# Binding an arginine-rich face of a low molecular weight phosphatase

Arginine offers a binder a charged, hydrogen-bonding tip on a long, partly nonpolar stalk, and a surface crowded with arginines poses the problem of which part to engage at each spot. The site here was such a surface, formed by helices and loops of a low molecular weight phosphatase family protein from an Elusimicrobiota bacterium.

Target sequence: MPAVLFVCRHNACRSQIAEALGRKLAPASWVIDSAGSHPTARTDPKARAILRRHGLGMRRRKPQGFAALGPRIWDFVVDISCEGAGRQVPAKNCLEWDLADPLDGPMDLYKRLYEELESRIRDLFRGIQAGLDDT

Starting minibinder, 77 residues: MSEFEKIAKELGLEEKLVEVIKLEGDEEYATIRFGDKELYVISKMDPDGKRYIVYDEDDNEIARLNEEELKEFLRSQ

Predicted starting complex, target first:
């Protein structure tokens, strides 16, 4: 079953939103998680707010680092502007997405980030599913 | 003054209101801290009135309330 990890610097906003969208858009059997290269103590409240507006939430109450991940080789690791740090996590495929941290910005930045992540995740998962169907 | 600031003031809970974030329309999101735990409340405008959905720190929806029920719920915390 596919395992997809989203990584950003803090695991407070971008990768958390991506994880929540991934859990919404993927079959329940897929493994979806997120982590940060430099996790902060607390998630971004505006990221929590935008997820709740869409009926989603964050599974964990605080960000996690790479050490909190179990011994797994991921099918995909998506590095969200984390300067290649996602390559520290064992993966079959590593992707890099250039999406800025909206920290301290207006809610419109969080809304645009959510929409961009949803679009990219739908495309990614469509490709993953197409690969499964071919086998 | 936001709706959650008004509610917190009415209940004497101003010091527990960690954050309020305005969303589109009249919807707001609030974090309320009781000791070591936080509760998250989002207001939503439904066709038949405003509703308040309460979540715990583990992403569980624990209540769906109208305004008076929310006040009673928060008093009980």
């Amino acid at each position: 079953m596919p395992a997809v990890l989203f990584v950003c610097r803090h695991n407070a906003c971008r990768s958390q939103i991506a994880e929540a969208l991934g859990r919404k858009l993927a079959p329940a059997s897929w493994v979806i998680d997120s982590a940060g290269s430099h996790p902060t103590a607390r998630t971004d409240p505006k990221a929590r707010a935008i997820l709740r507006r869409h009926g989603l939430g964050m599974r964990r109450r605080k960000p996690q680092g790479f050490a909190a991940l179990g011994p797994r080789i991921w099918d995909f690791v998506v590095d969200i502007s984390c300067e290649g740090a996602g390559r520290q996590v064992p993966a079959k495929n590593c992707l890099e997405w250039d999406l800025a941290d909206p920290l301290d910005g207006p809610m419109d930045l969080y809304k645009r980030l959510y929409e961009e992540l949803e679009s990219r995740i739908r495309d990614l998962f469509r490709g993953i599913q197409a690969g499964l169907d071919d086998t | 003054m936001s709706e959650f600031e008004k509610i917190a003031k009415e209940l004497g809970l101003e010091e527990k209101l960690v954050e309020v974030i305005k969303l589109e329309g009249d919807e707001e999101y609030a974090t309320i801290r009781f000791g070591d735990k936080e509760l998250y409340v989002i207001s939503k405008m439904d066709p038949d009135g405003k509703r308040y959905i309460v979540y715990d720190e583990d992403d569980n929806e624990i209540a769906r309330l109208n305004e008076e029920e929310l006040k009673e719920f928060l008093r009980s915390q």

All structures were computed, and every reported effect rests on a prediction of the interface, with nothing measured. A script chose the mutations, applying them to the best design so far, called the parent sequence.

At the outset, the binder's strands faced the target's helical Pro45, Lys46, Ala49, Arg52, Arg53, Met107 and Lys111, along with Arg42 in a loop. A binder loop reached the target's Gly57, Met58 and Arg61.

## The strands and loop around target Arg52 and Arg53

For the variant with tyrosine 29 to aspartate and aspartate 59 to asparagine, predicted binding improved. On the binder's second strand, Tyr29 had rested against target Ala49 and Arg52; aspartate kept the Ala49 contact and formed a salt bridge with Arg52. In the loop, Asn59 gave up its predecessor's bridge to that arginine but stayed against target Gly57. Binder Tyr40 also came to lie against Arg52. The charge pairing had effectively moved from loop to strand, though neither mutation could be credited alone. This design became the parent sequence.

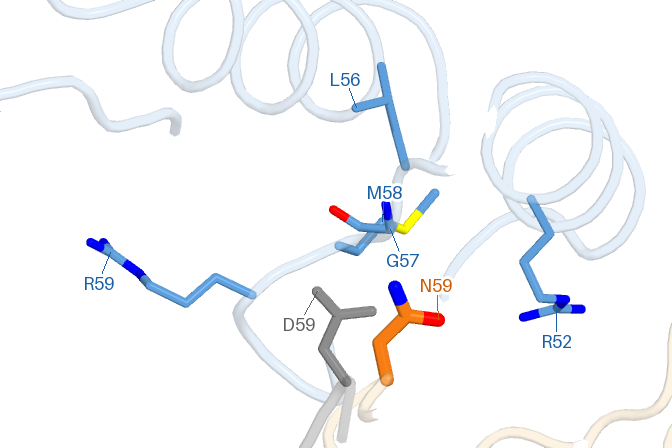
Aspartate 59 to asparagine near target Arg52, Gly57 and Met58, with the old side chain gray, the new one orange and target residues blue. Here and below, any dashes link polar atoms that lie close in one sampled model; some don't hold up in repeat predictions, and the text doesn't count them.

A pass with leucine 23 to phenylalanine and aspartate 29 to histidine seemed to hurt modelled binding severely. In the parent sequence, first-strand Leu23 lay against target Arg53, while Asp29 paired with Arg52. The variant could not be placed reliably on the target, so added bulk and lost charge remained only possible causes.

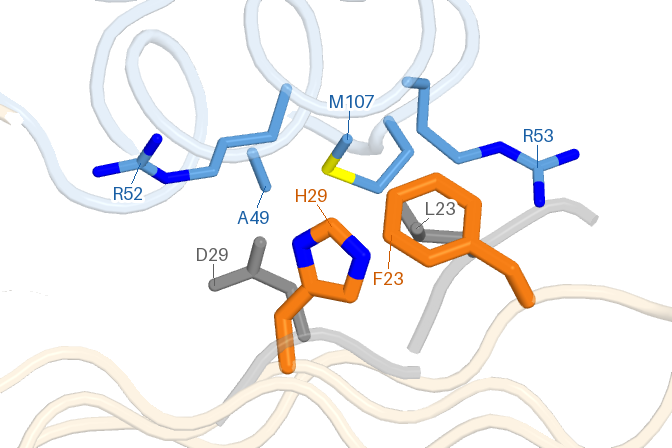
Leucine 23 to phenylalanine and aspartate 29 to histidine, with target Ala49, Arg52 and Arg53.

With leucine 23 to threonine and glutamate 57 to tyrosine in place, the binder was predicted to fall far short of the parent sequence. Again no trustworthy arrangement emerged. The mutations had shortened the side chain facing target Arg53 and removed the loop carboxylate that paired with target Arg61.

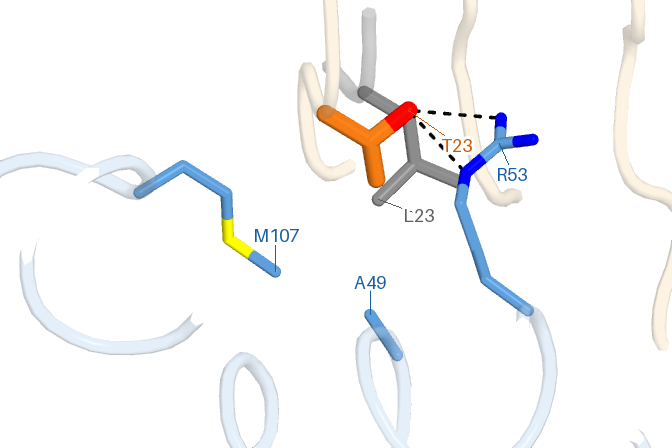
Leucine 23 to threonine, with target Ala49, Arg53 and Met107.

When tyrosine 40 to phenylalanine and glutamate 57 to aspartate went ahead, the parent sequence remained the better predicted binder. On the third strand, Phe40 still leaned on target Arg52. Asp57 kept the salt bridge to target Arg61 but no longer lay along it, and binder Asp58 lost its own bridge there. The shorter acid may have fitted less well, although the missing tyrosine hydroxyl could also have mattered.

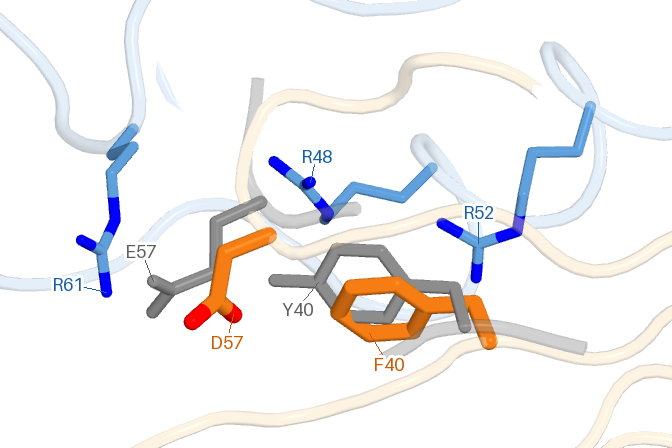
Tyrosine 40 to phenylalanine and glutamate 57 to aspartate, with target Arg48, Arg52 and Arg61.

Introducing leucine 23 to valine and glutamate 24 to leucine weakened computed binding. Val23 still touched target Arg53. Its first-strand neighbour Glu24 had formed salt bridges with target Arg53 and Lys111, whereas Leu24 made no lasting contact. New backbone hydrogen bonds from binder Glu28 and Ser43 to Arg53 apparently did not compensate.

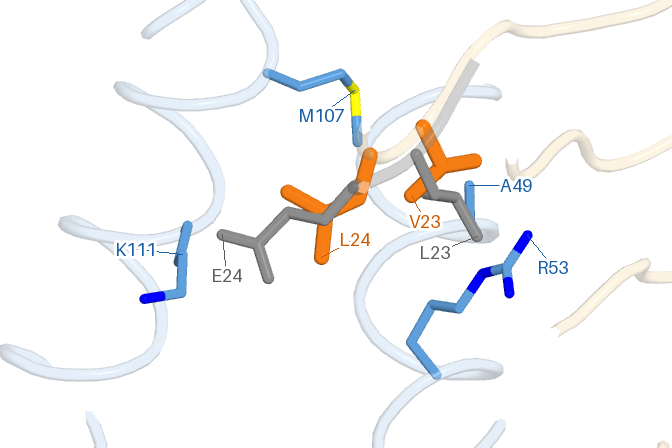
Leucine 23 to valine and glutamate 24 to leucine, with target Arg53, Met107 and Lys111.

## The sheet between target Pro45 and Arg61

For the design with glutamate 19 to methionine and tyrosine 40 to glutamate, binding was expected to improve. First-strand Met19 gave up a salt bridge to target Arg42 and settled against Pro45 and Lys46. Glu40 replaced an aromatic contact with target Arg52 by a salt bridge. The binder shifted, bringing its Leu23 against target Ala49 and Arg52 and the backbone of its Lys22 to Arg53, while Glu24 and Asp29 lost their bridges to Arg53 and Arg52, respectively. Glu40 was plausibly a well-placed partner for Arg52, but its effect was not isolated. Both mutations were carried forward.

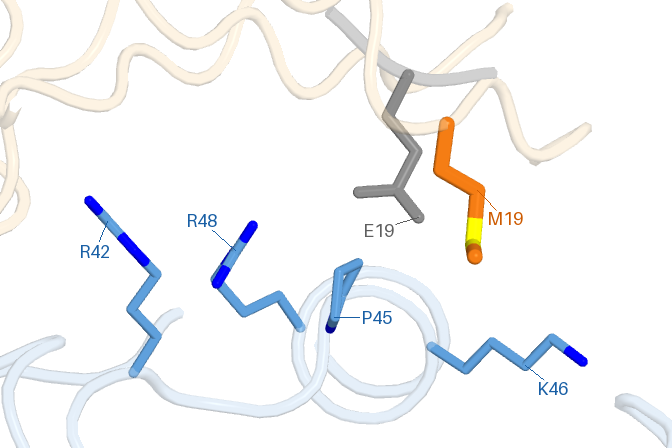
Glutamate 19 to methionine, with target Arg42, Pro45 and Lys46.

Leucine 39 to phenylalanine together with aspartate 56 to histidine seemed to damage predicted binding badly. Third-strand Leu39 had only grazed target Arg61, and loop residue Asp56 had made a backbone hydrogen bond to it. Neither replacement held on to the target, and binder Glu38 and Glu57 lost their backbone bonds to Arg61 too. The new rings may have disturbed the local shape that presented those groups.

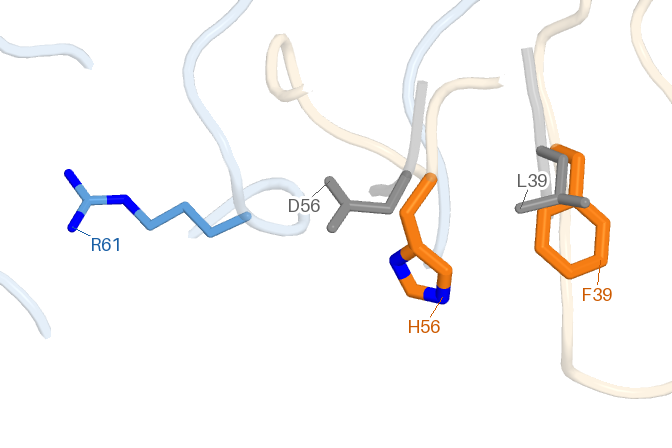
Aspartate 56 to histidine and leucine 39 to phenylalanine, with target Arg61.

With glutamate 38 to tyrosine and asparagine 59 to aspartate, the binder appeared in the model to be far weaker than the parent sequence. Third-strand Glu38 had bridged target Arg42 and Arg48, while Asn59 had hydrogen-bonded to Arg52 and touched Met58 and Arg59. The variant's placement was too uncertain to interpret. Since the starting design had accommodated Asp59, losing Glu38 was the likelier cause, though this was not tested separately.

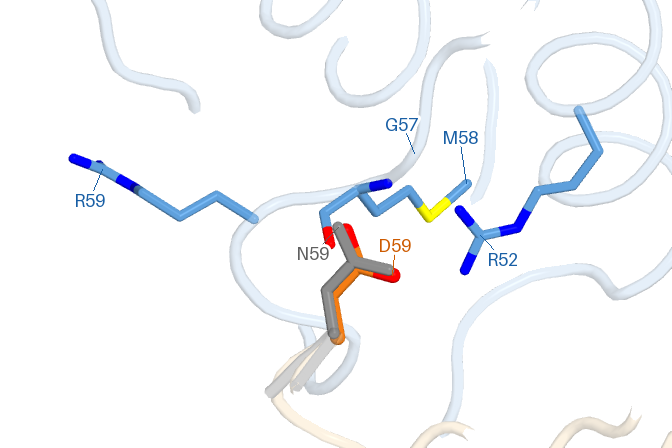
Asparagine 59 to aspartate, laid onto the earlier design's pose, with target Arg52, Met58 and Arg59.

Once leucine 39 to valine and tyrosine 55 to phenylalanine were made, the parent sequence was still the stronger binder by prediction. Val39 lost the faint contact with target Arg61. On the fourth strand, Phe55 stayed against target Arg52 but lacked the backbone hydrogen bond that Tyr55 had made with Arg61. Both changes thus seemed to loosen the hold on the same arginine.

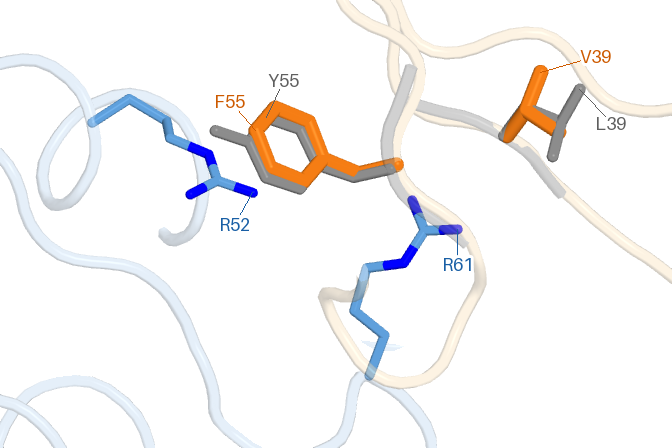
Tyrosine 55 to phenylalanine and leucine 39 to valine, with target Arg52 and Arg61.

## The patch around target Ala49

When leucine 23 to threonine was introduced alone, modelled binding was greatly weakened. Leucine had covered target Ala49, Arg52 and Arg53, but threonine kept none of these contacts, and the backbone bond from binder Lys22 to Arg53 disappeared. This isolated mutation suggested that the position needed enough nonpolar reach to meet the alanine and the arginine stalks.

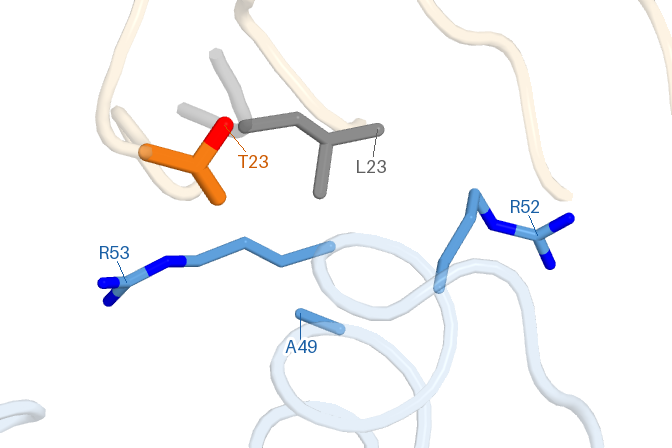
Leucine 23 to threonine, with target Ala49, Arg52 and Arg53.

For the variant with glutamate 24 to isoleucine and glutamate 40 to asparagine, predicted binding deteriorated sharply, and no dependable complex was obtained. Glu24 had been only marginally in touch with target Arg53 in this parent sequence, whereas Glu40 paired with Arg52. Losing that pairing could have been the greater cost, but the mutations were not separated.

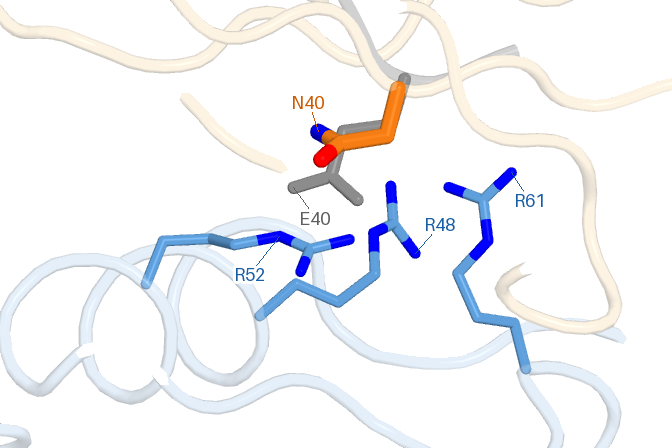
Glutamate 40 to asparagine, laid onto the earlier design's pose, with target Arg48, Arg52 and Arg61.

A pass with aspartate 29 to arginine and tyrosine 55 to aspartate seemed to hurt computed binding. The binder's new Arg29 still touched target Ala49 but brought positive charge close to Arg48 and Arg52. Asp55 gained a salt bridge with Arg52 while losing the backbone bond to target Arg61, and binder Ile21 and Leu23 came away from Ala49. Repulsion and poorer nonpolar contact may have outweighed the new pairing.

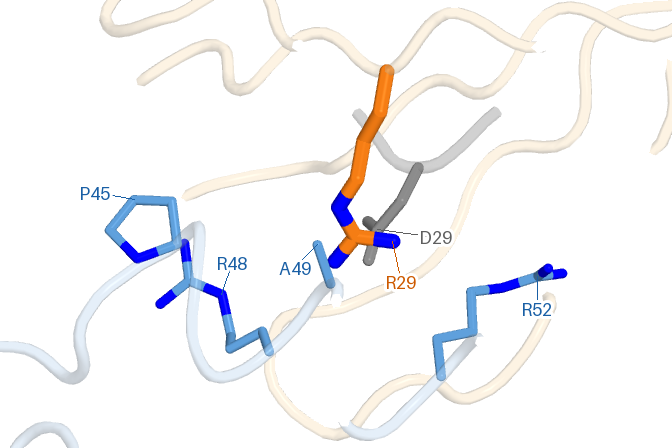
Aspartate 29 to arginine, with target Arg48, Ala49 and Arg52.

With glutamate 3 to phenylalanine and aspartate 29 to tyrosine in place, the binder was predicted to outbind the parent sequence. Position 3, in the first helix, stayed clear of the target before and after. Asp29 had touched only target Ala49, whereas the restored tyrosine spread over Arg48, Ala49 and Arg52 and hydrogen-bonded to Arg48. The binder shifted, its Glu24 bridging target Arg53 and Lys111 and its Glu27 bridging Arg53.

Tyrosine had been removed in an earlier gain, but with Glu40 now supplying charge near Arg52, a ring may have become more useful than an acid. An indirect contribution from Phe3 could not be excluded. This design became the parent sequence.

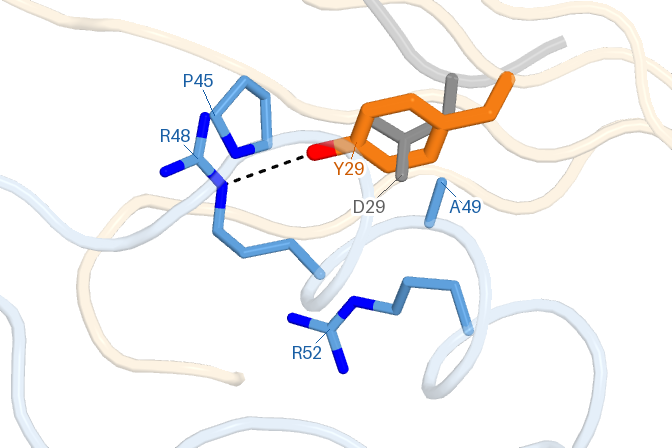
Aspartate 29 to tyrosine, with target Arg48, Ala49 and Arg52.

When leucine 23 to serine went ahead, the parent sequence was by far the better predicted binder. Serine exchanged leucine's close contact with target Arg53 for a hydrogen bond. The binder moved, its Ile21 leaving target Pro45 and Ala49 and its Glu24 losing the bridge to Arg53. A small polar group apparently could not keep this strand seated.

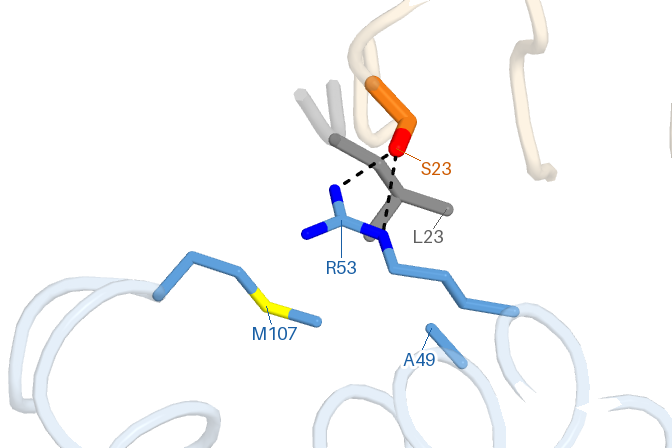
Leucine 23 to serine, with target Ala49, Arg53 and Met107.

Introducing leucine 23 to aspartate and glutamate 57 to asparagine greatly weakened expected binding. Asp23 touched target Arg53 and Met107 and formed salt bridges with Arg53 and Lys111, but binder Glu24 lost those same bridges and Ile21 left target Ala49. In the loop, Asn57 only brushed target Arg61, which glutamate had lain against. The new acid seemed merely to take over its neighbour's partners.

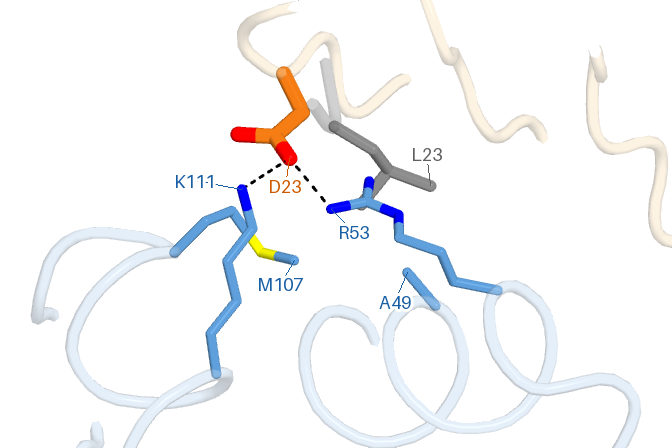
Leucine 23 to aspartate, with target Arg53, Met107 and Lys111.

## The edge facing target Arg42

For the methionine 19 to glutamate variant, predicted binding improved. Methionine had by then been touching only target Pro45; glutamate kept that contact and added salt bridges with Arg42 and Arg48. Binder Leu23 regained target Ala49 and Glu38 engaged Arg61, although Glu40 lost a bridge to Arg48. Glutamate seemed to suit both the proline and the nearby charges, hinting that the earlier gain with methionine had owed more to Glu40. The mutation was kept.

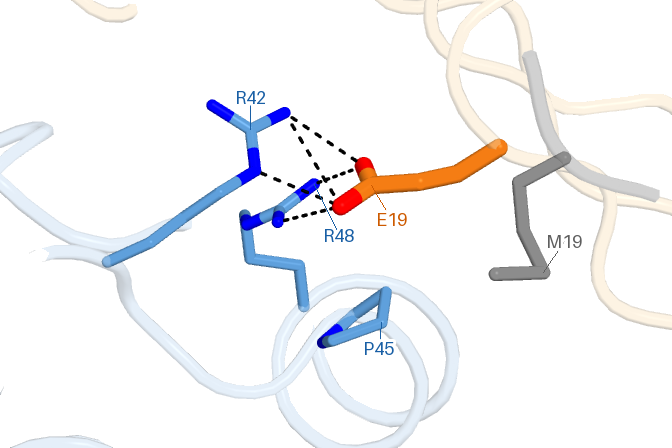
Methionine 19 to glutamate, with target Arg42, Pro45 and Arg48.

Glutamate 19 to threonine together with arginine 33 to glutamine seemed to hurt modelled binding. Thr19 stayed against target Pro45 but could not form the bridges to Arg42 and Arg48. On the second strand, Gln33 removed a positive charge near target Arg42 without making a contact of its own. Binder Tyr29 also lost its hydrogen bond to Arg48. Any relief from repulsion was apparently too small to offset these losses.

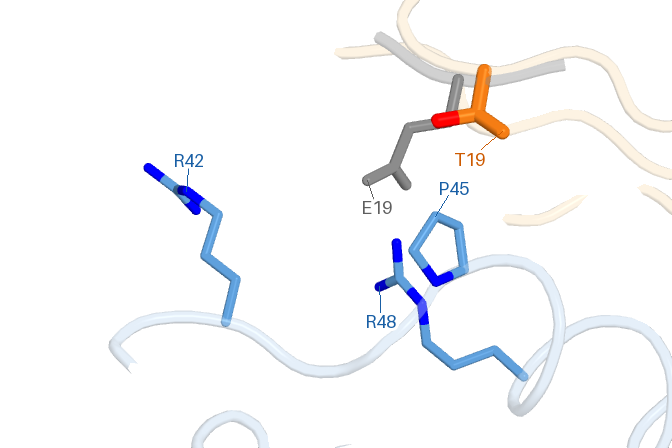
Glutamate 19 to threonine, with target Arg42, Pro45 and Arg48.

## The interface as a whole

The best design overall was the parent sequence obtained by restoring Glu19. Its interface was confidently modelled, and its predicted binding was far better than the starting design's. The net mutations were glutamate 3 to phenylalanine, tyrosine 40 to glutamate and aspartate 59 to asparagine.

Final sequence: MSFFEKIAKELGLEEKLVEVIKLEGDEEYATIRFGDKELEVISKMDPDGKRYIVYDEDNNEIARLNEEELKEFLRSQ

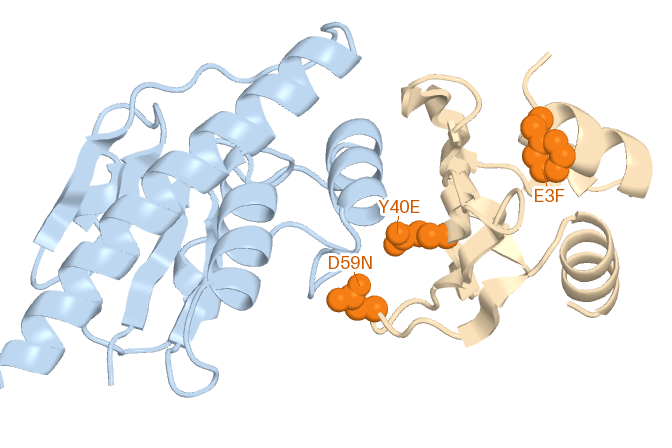
The final complex, with the target pale blue, the binder pale orange and side chains that differ from the start shown as orange spheres.

The predictions favored a nonpolar centre ringed by well-placed acids. In the centre, binder Ile21 covered target Pro45, Lys46, Ala49 and Met107, Leu23 met Ala49 and Arg53, and Tyr29 and Tyr55 lay against Arg52. Around them, the favored binder residues were glutamates: Glu19 for target Arg42 and Arg48, Glu24 and Glu27 for Arg53, Glu38 for Arg42 and Arg61, and Glu40 for Arg52 and Arg61. The binder loop contributed the Asp56 backbone and Glu57 at Arg61, and neutral Asn59 at Arg52.

The clearest things to avoid were small polar side chains at binder position 23, where every design that replaced leucine fared worse. Evidence from paired mutations also argued against positive charge at position 29, removing the acids at 24, 38 or 40, and disturbing the residues around target Arg61. Extra salt bridges were not enough when they came at the expense of the nonpolar contacts around target Ala49.